# Substitution by substitution: a minibinder for a PTS EIIB domain

The target is the PTS EIIB type-1 domain of the PTS system beta-glucoside-specific EIIBCA component from *Dickeya chrysanthemi*.

Target sequence: MNYETLASEIRDGVGGQENIISVIHCATRLRFKLRDNTNANADALKNNPGIIMVVESGGQFQVVVGNQVADVYQALLSLDGMARFS

Starting minibinder sequence: SQAELEKTKRKQKLFLLDIEDIMEKYGVKSPALIKILAELMSQAAAATAQTVGAVGRKILNFAEAVIRNAPEKNRGIVERRIAEAYRKRILSPN

This is the structural model for those sequences.
């Protein structure tokens, strides 16, 4: 139930906080709008055991985490430099 | 085969994501259904050759429940969008 490591790996995998324009979540997914999708490492994210899948759709870079998504989102916003996305 | 299992699991997960998008767009907001969606996503990800069929049946029952719980004005379009998603994701050979 400590999601800080996964949240940090997701932040880094999407290209770091400077690459994030916005992030929201739904029932299963973190939904990122990124400055440049090519700065994301989709393969590293897809291989992370805490991530179900990665989907680029609707102008979003989506990271599917499942039923833990709200906790992961809270951990993500708690990382240094990430509070501005709340 | 393992490759066919992973293909089926991916199709199930993609279908659940389409249902999530449909629920959001057309106002299906039941907390119970949202919890079931998240549970089914985890079950599809963890499915084995022995369980993937049962997960598929649970997903279809869930899809029916989403239609029944849609706001009345949207129920017809929710049903059509779910049927389209099923054809695209589950029935497609890809």
């Amino acid at each position: 139930m400590n999601y800080e490591t996964l949240a940090s790996e997701i932040r880094d995998g999407v290209g770091g906080q400077e690459n994030i324009i916005s992030v929201i979540h739904c029932a299963t997914r973190l939904r990122f709008k990124l400055r440049d999708n090519t700065n994301a490492n989709a393969d590293a994210l897809k291989n992370n055991p805490g991530i179900i899948m990665v989907v680029e759709s609707g102008g979003q870079f989506q990271v599917v985490v499942g039923n833990q998504v709200a906790d992961v989102y809270q951990a993500l916003l708690s990382l240094d430099g990430m509070a501005r996305f709340s | 085969s393992q490759a066919e299992l992973e293909k089926t699991k991916r199709k199930q997960k993609l279908f659940l994501l389409d249902i999530e998008d449909i629920m959001e767009k057309y106002g299906v907001k039941s907390p119970a259904l949202i919890k079931i969606l998240a549970e089914l996503m985890s079950q599809a990800a963890a499915a084995t050759a022995q369980t993937v069929g049962a997960v598929g049946r649970k997903i279809l029952n869930f899809a029916e429940a989403v239609i029944r719980n849609a706001p009345e004005k949207n129920r017809g379009i929710v049903e059509r969008r779910i049927a389209e998603a099923y054809r695209k994701r589950i029935l497609s050979p890809n």

Every structure and every effect on binding described here is computed, not measured in an experiment.

## 1. E20L

Glu20, on the binder's first helix, hydrogen-bonds to the backbone of target Ala27 and Thr28 and to the Thr28 side chain. It also rests against Cys26 and Thr28 and forms a salt bridge with Arg29. The predicted outcome of E20L is a large loss of binding.

The variant has no reliable placement on the target. Leucine can neither accept side-chain hydrogen bonds nor pair with arginine, which probably explains the loss. The starting design remains the incumbent, the best so far.

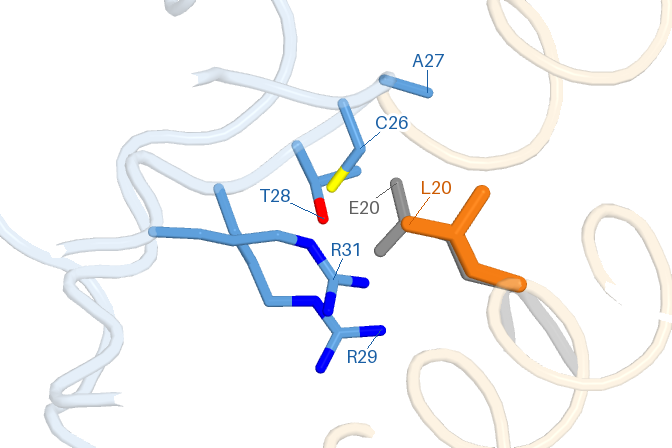
E20L laid onto the earlier design's pose, with the old side chain in gray, the new one in orange, and target Cys26, Ala27, Thr28, Arg29 and Arg31 in blue. Each close-up shows one of several predicted models, with close polar atoms joined by dashes; the description keeps to bonds found in a majority of the models.

## 2. M41L

On the binder's second helix, Met41 lies against the target's strand residues Ile52 and Val64. Introduce M41L and what you get is a large improvement in predicted binding.

Leu41 leans on target Thr28 instead. Binder Ile34 now reaches target Ala27, while binder Glu20 and Ala45 lose touch with Cys26 and Ile52, respectively. The shorter, branched side chain may let the second helix settle toward the target's Ala27–Thr28 loop. This variant becomes the incumbent.

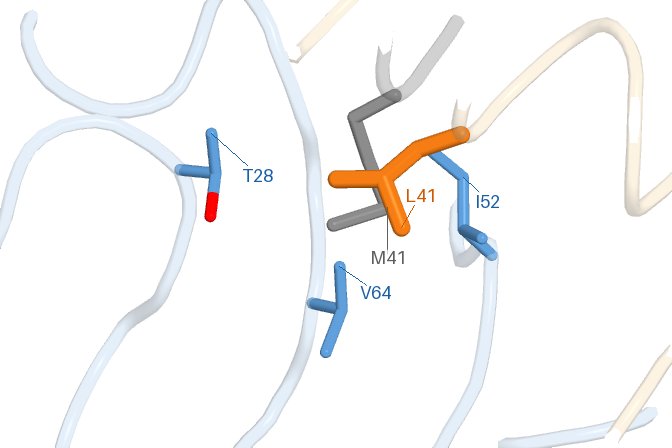
M41L with target Thr28, Ile52 and Val64.

## 3. S42M

Next along the binder's second helix, Ser42 only grazes target Ile52. The S42M variant, modelled in complex with the target, is seemingly a weaker binder.

Met42 does make fuller contact with Ile52, so the contacts alone do not explain the decline. Touching more of the target is not automatically a gain, and the incumbent keeps its serine.

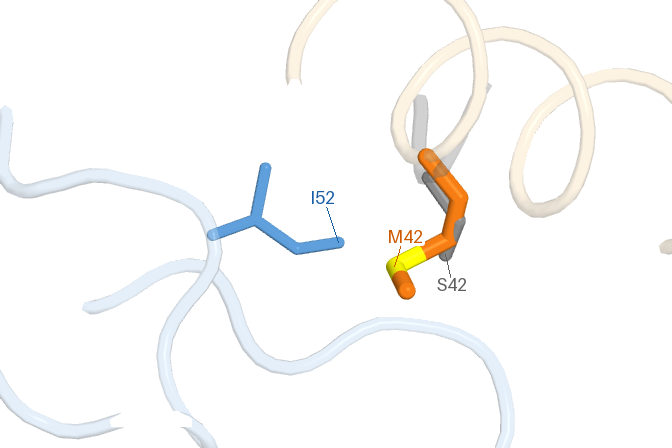
S42M beside target Ile52.

## 4. L17N

Leu17, in the binder's first helix, nestles against target Arg29 and Val64, and its backbone hydrogen-bonds to Arg29. With L17N introduced, the binder's predicted affinity falls.

Asn17 still touches Arg29, but the Val64 contact and the hydrogen bond are gone. A small polar amide is probably a poor partner for valine, and a new contact between binder Leu14 and target Val55 apparently does not compensate. Leu17 stays.

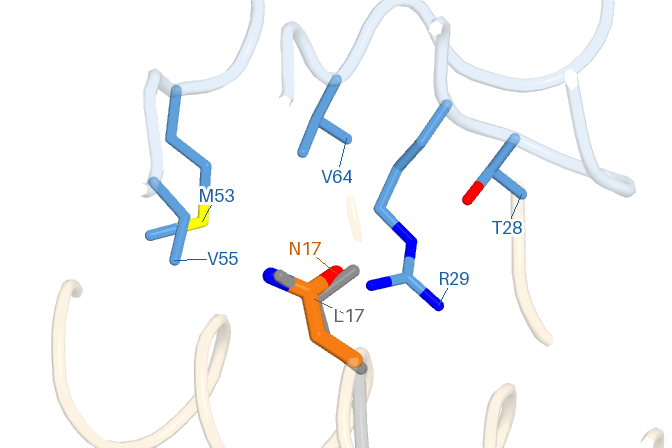
L17N among target Thr28, Arg29, Met53, Val55 and Val64.

## 5. E20F

In the incumbent, binder Glu20 hydrogen-bonds to target Ala27 and Thr28 and pairs with Arg29. The computed outcome of E20F, which puts an aromatic ring there, is a steep loss of binding.

No convincing bound arrangement emerges. The ring is bulky and uncharged, and presumably leaves the loop's hydrogen-bond donors without a partner. The substitution is set aside.

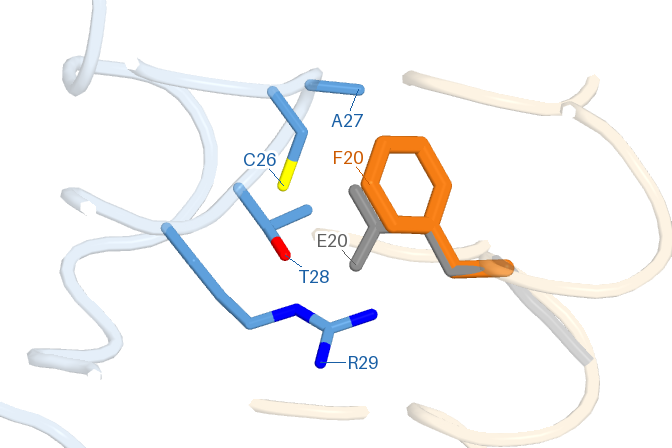
E20F superimposed on the earlier design's pose, with target Cys26, Ala27, Thr28 and Arg29.

## 6. Q12M

Gln12 belongs to the binder's first helix and has no lasting contact with the target. Introduce Q12M and what you get is no real shift in predicted binding.

Methionine does not engage the target either, which is probably why trading a polar side chain for a hydrophobic one matters so little here. The incumbent is unchanged.

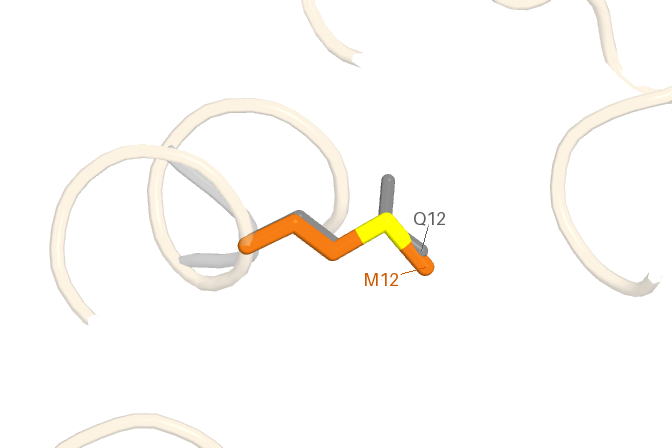
Q12M, with no target residue close enough to be drawn.

## 7. A38Y

Ala38, on the binder's second helix, sits against Asn67 in a target loop. Modelled with the target, the A38Y variant appears to be a much weaker binder.

Tyr38 reaches target Ile52 and Gly66 as well as Asn67. Despite those added contacts, a large ring in place of a methyl group may crowd the interface and keep the helix from seating well. Tyrosine is not carried forward.

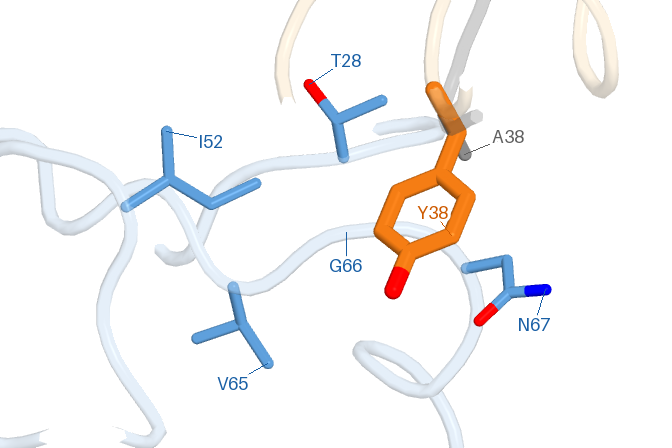
A38Y with target Thr28, Ile52, Val65, Gly66 and Asn67.

## 8. K13E

Lys13, on the binder's first helix, lies along target Met53. With the charge-reversing K13E introduced, predicted affinity falls sharply.

Glu13 still touches Met53, but neighbouring binder Leu14 no longer does. Lysine's long hydrocarbon stem may support the packing around this methionine, or its positive charge may matter; this variant cannot separate the two. The incumbent keeps Lys13.

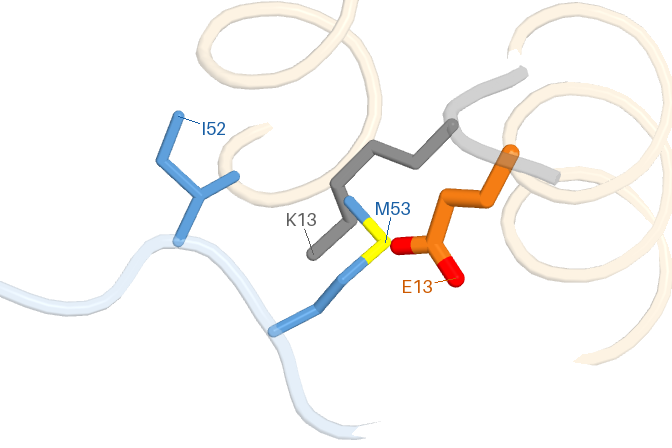
K13E near target Ile52 and Met53.

## 9. I34N

Binder Ile34, early in the second helix, touches target Ala27. The predicted outcome of I34N is a gain in binding.

Asn34 touches the same alanine, so the contacts offer no clear explanation. One possibility is that a polar side chain is more comfortable than isoleucine beside this loop. The variant becomes the incumbent, which now carries I34N/M41L.

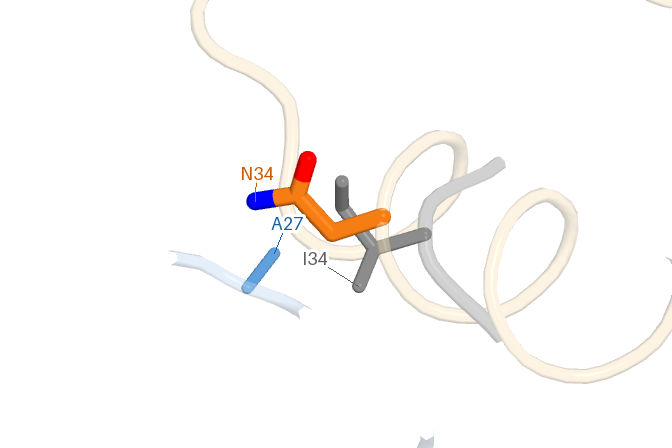
I34N beside target Ala27.

## 10. D21K

From the binder's first helix, Asp21 forms salt bridges with the target's strand residues Arg29 and Arg31. Introduce D21K and what you get is a severe decline in predicted binding.

The variant cannot be placed on the target with confidence. A positive lysine facing these arginines would be expected to turn attraction into repulsion. Asp21 is retained.

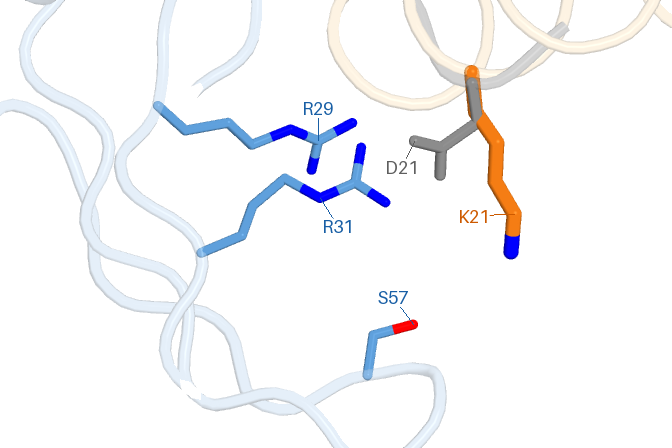
D21K with target Arg29, Arg31 and Ser57.

## 11. L17I

Binder Leu17 now contacts target Met53 as well as Arg29 and Val64, and keeps its backbone hydrogen bond to Arg29. The L17I variant, modelled in the complex, looks like a weaker binder.

Ile17 holds on to Arg29 and Val64 but loses Met53 and the hydrogen bond. Isoleucine is also hydrophobic, but it branches closer to the backbone, which suggests that shape matters at this position. The incumbent stands.

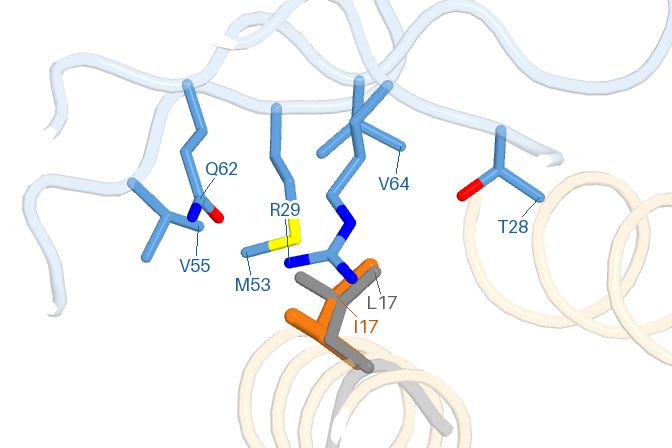
L17I among target Thr28, Arg29, Met53, Val55, Gln62 and Val64.

## 12. A38T

In the incumbent, binder Ala38 rests against target Gly66 and Asn67. With A38T introduced, computed affinity falls.

Thr38 touches the same residues, so no lost contact accounts for the drop. Taken with the tyrosine result, it suggests limited room: a modest increase in bulk hurts, and a large one hurts more. Threonine is not adopted.

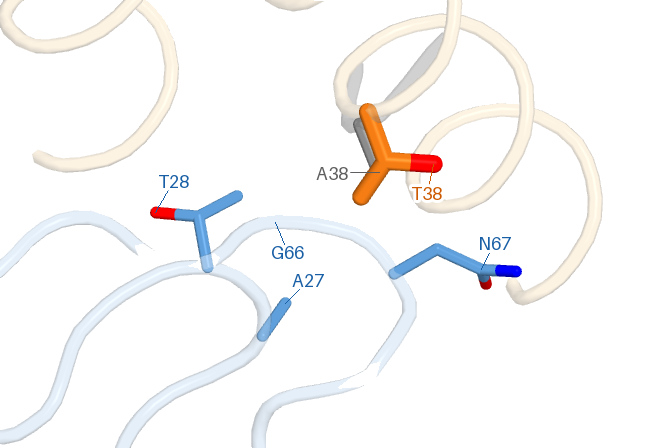
A38T with target Ala27, Thr28, Gly66 and Asn67.

## 13. E20V

Binder Glu20 touches target Cys26 again in this incumbent, alongside its hydrogen bonds to Ala27 and Thr28 and its salt bridge with Arg29. The modelled outcome of E20V is a large loss of binding.

As with leucine and phenylalanine, no dependable complex emerges. Hydrophobic side chains of quite different sizes fare alike, which points to the missing carboxylate as the likely cause. Glu20 stays.

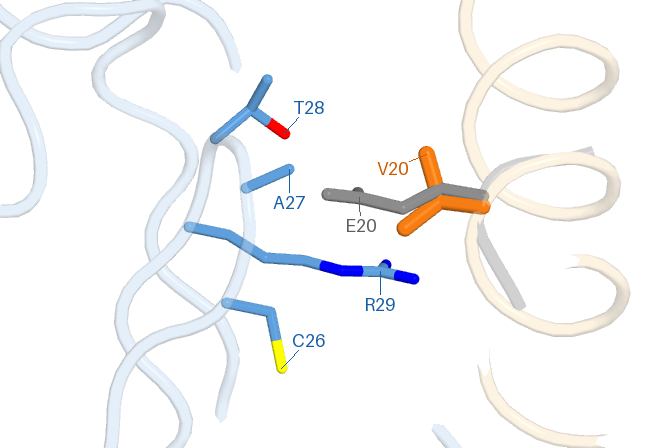
E20V with target Cys26, Ala27, Thr28 and Arg29.

## 14. A38G

Binder Ala38 meets target Gly66 and Asn67, and glycine would remove its methyl group. Introduce A38G and what you get is an improvement in predicted binding.

Gly38 only brushes target Thr28 and Asn67, but the backbone of binder Lys35 gains a hydrogen bond to Asn67. Glycine usually costs a helix some stability, yet here it may repay that by letting the backbone approach the target loop. The new incumbent carries I34N/A38G/M41L.

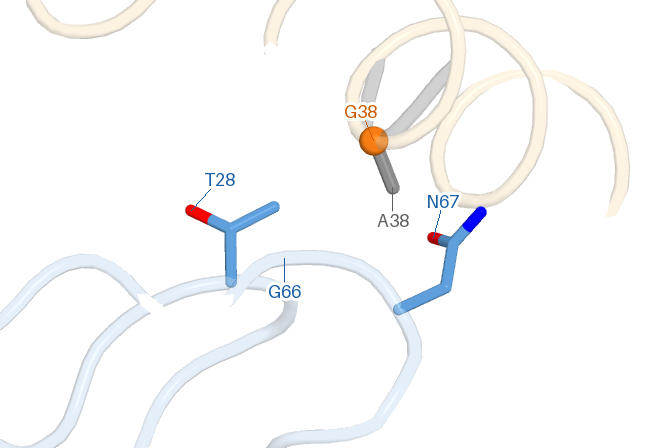
A38G with target Thr28, Gly66 and Asn67.

## 15. E24D

Glu24, on the binder's first helix, makes a salt bridge with target Arg31. The E24D variant, modelled with the target, is seemingly no different as a binder.

Asp24 keeps the charge but is one carbon shorter, and it makes only glancing contact with target Cys26 and Arg31. The salt bridge therefore seems dispensable, at least while a negative charge remains nearby. The incumbent keeps Glu24.

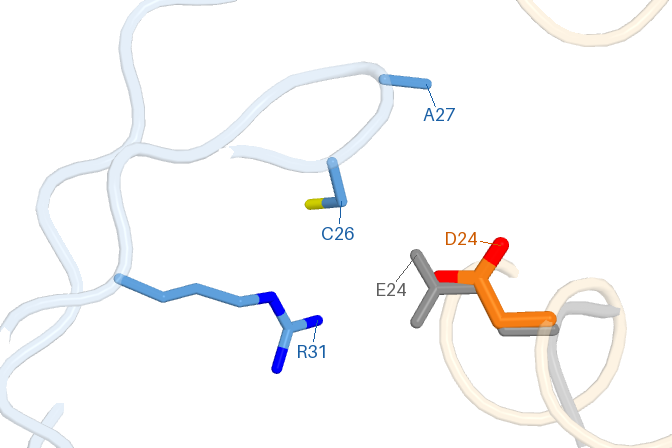
E24D with target Cys26, Ala27 and Arg31.

## 16. D21L

Binder Asp21 pairs with target Arg29 and Arg31. With D21L introduced, swapping the acid for a neutral side chain of similar shape, predicted affinity falls steeply.

Leu21 leans on Arg29 but cannot form salt bridges. Binder Glu20 gains packing against Arg29, while binder Leu17 loses target Met53. Since both leucine and lysine do badly, losing the negative charge is probably damaging even without added repulsion. The variant is dropped.

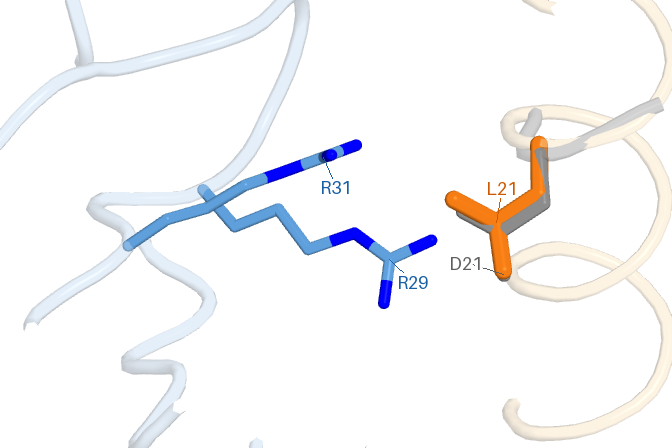
D21L with target Arg29 and Arg31.

## 17. L17F

Binder Leu17 fits among target Arg29, Met53 and Val64, its backbone hydrogen-bonded to Arg29. The predicted outcome of L17F is a large loss of binding.

Phe17 keeps those packing partners and adds target Val55, but the hydrogen bond disappears, as it does with asparagine and isoleucine. Leucine may be the shape that fills this space while holding the backbone within reach of Arg29. It remains in the incumbent.

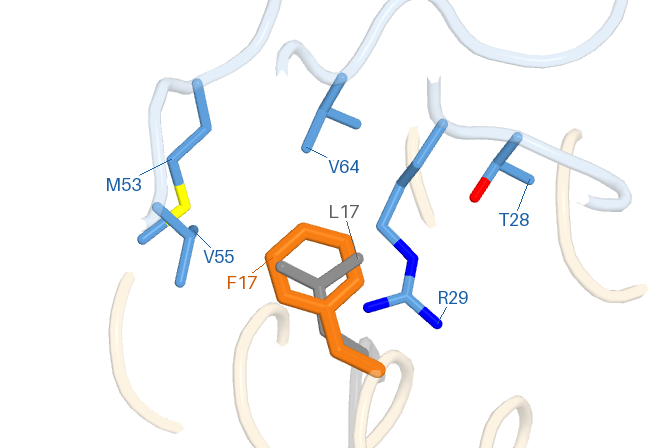
L17F among target Thr28, Arg29, Met53, Val55 and Val64.

## 18. L37W

Leu37, on the binder's second helix, presses against target Thr28. Introduce L37W and what you get is a sharp decline in predicted binding.

The variant has no well-defined position on the target, so its contacts cannot be read. Tryptophan is plausibly too large for a spot where binder Glu20 and Leu41 also converge on Thr28. Leu37 is kept.

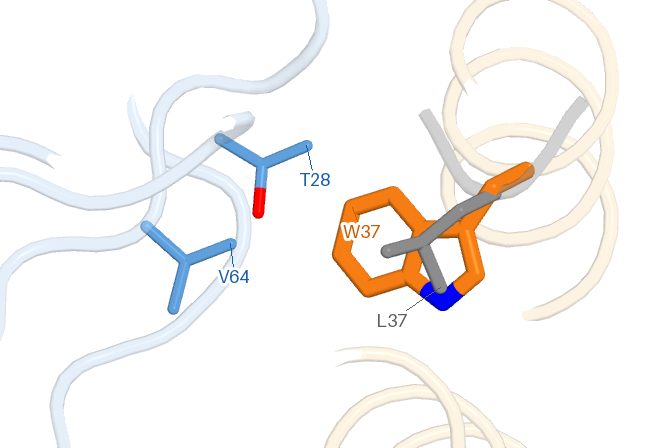
L37W with target Thr28 and Val64.

## 19. S42L

Binder Ser42 makes only light contact with target Ile52. Modelled in the complex, the S42L variant seems to bind about as well as the incumbent.

Leu42 settles against Ile52, as methionine does, and neither brings a predicted benefit. The contacts do not show why leucine is the better tolerated. Ser42 stays.

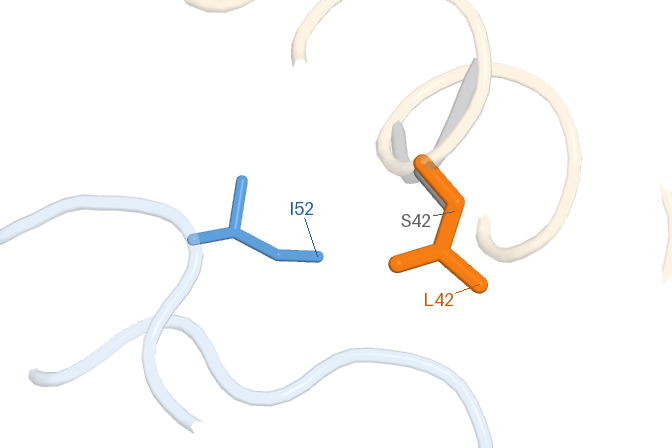
S42L beside target Ile52.

## The best design overall

The best design carries I34N/A38G/M41L. It is predicted to bind far better than the start, and its interface is modelled with confidence.

Final sequence: SQAELEKTKRKQKLFLLDIEDIMEKYGVKSPALNKILGELLSQAAAATAQTVGAVGRKILNFAEAVIRNAPEKNRGIVERRIAEAYRKRILSPN

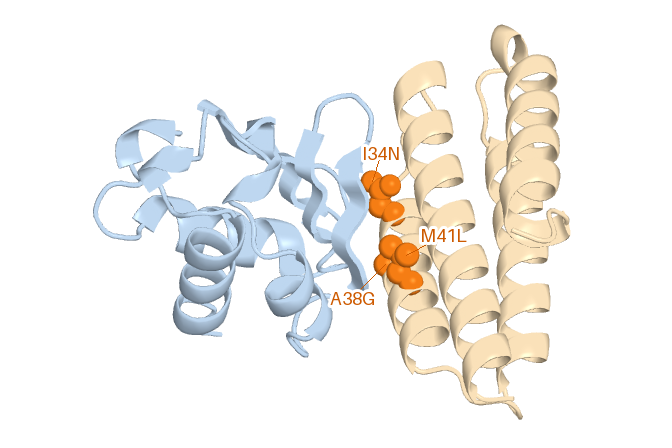
The whole final complex, with the target in pale blue, the binder in pale orange and the side chains that differ from the start as orange spheres.

## What this target wants from a binder

The predictions favor an acidic anchor on the binder's first helix. Glu20 hydrogen-bonds to the target's Ala27–Thr28 loop and pairs with Arg29, while binder Asp21 bridges Arg29 and Arg31. Position 24 accepts either acid. Beside this anchor, leucine is the preferred fit at position 17, and binder Arg10, Lys13 and Leu14 gather around target Met53.

On the second helix, the predictions favor a close fit to the target's loops: leucines at 37 and 41 against Thr28, asparagine over isoleucine at 34 beside Ala27, and glycine at 38, which appears to let the backbone of binder Lys35 reach target Asn67.

They disfavor hydrophobic residues at 20, loss of the acid at 21, glutamate at 13, and added bulk at 17, 37 or 38. Extra packing from position 42 earns nothing. Across these variants, matched charges and preserved hydrogen bonds are a better guide to predicted binding than added contact.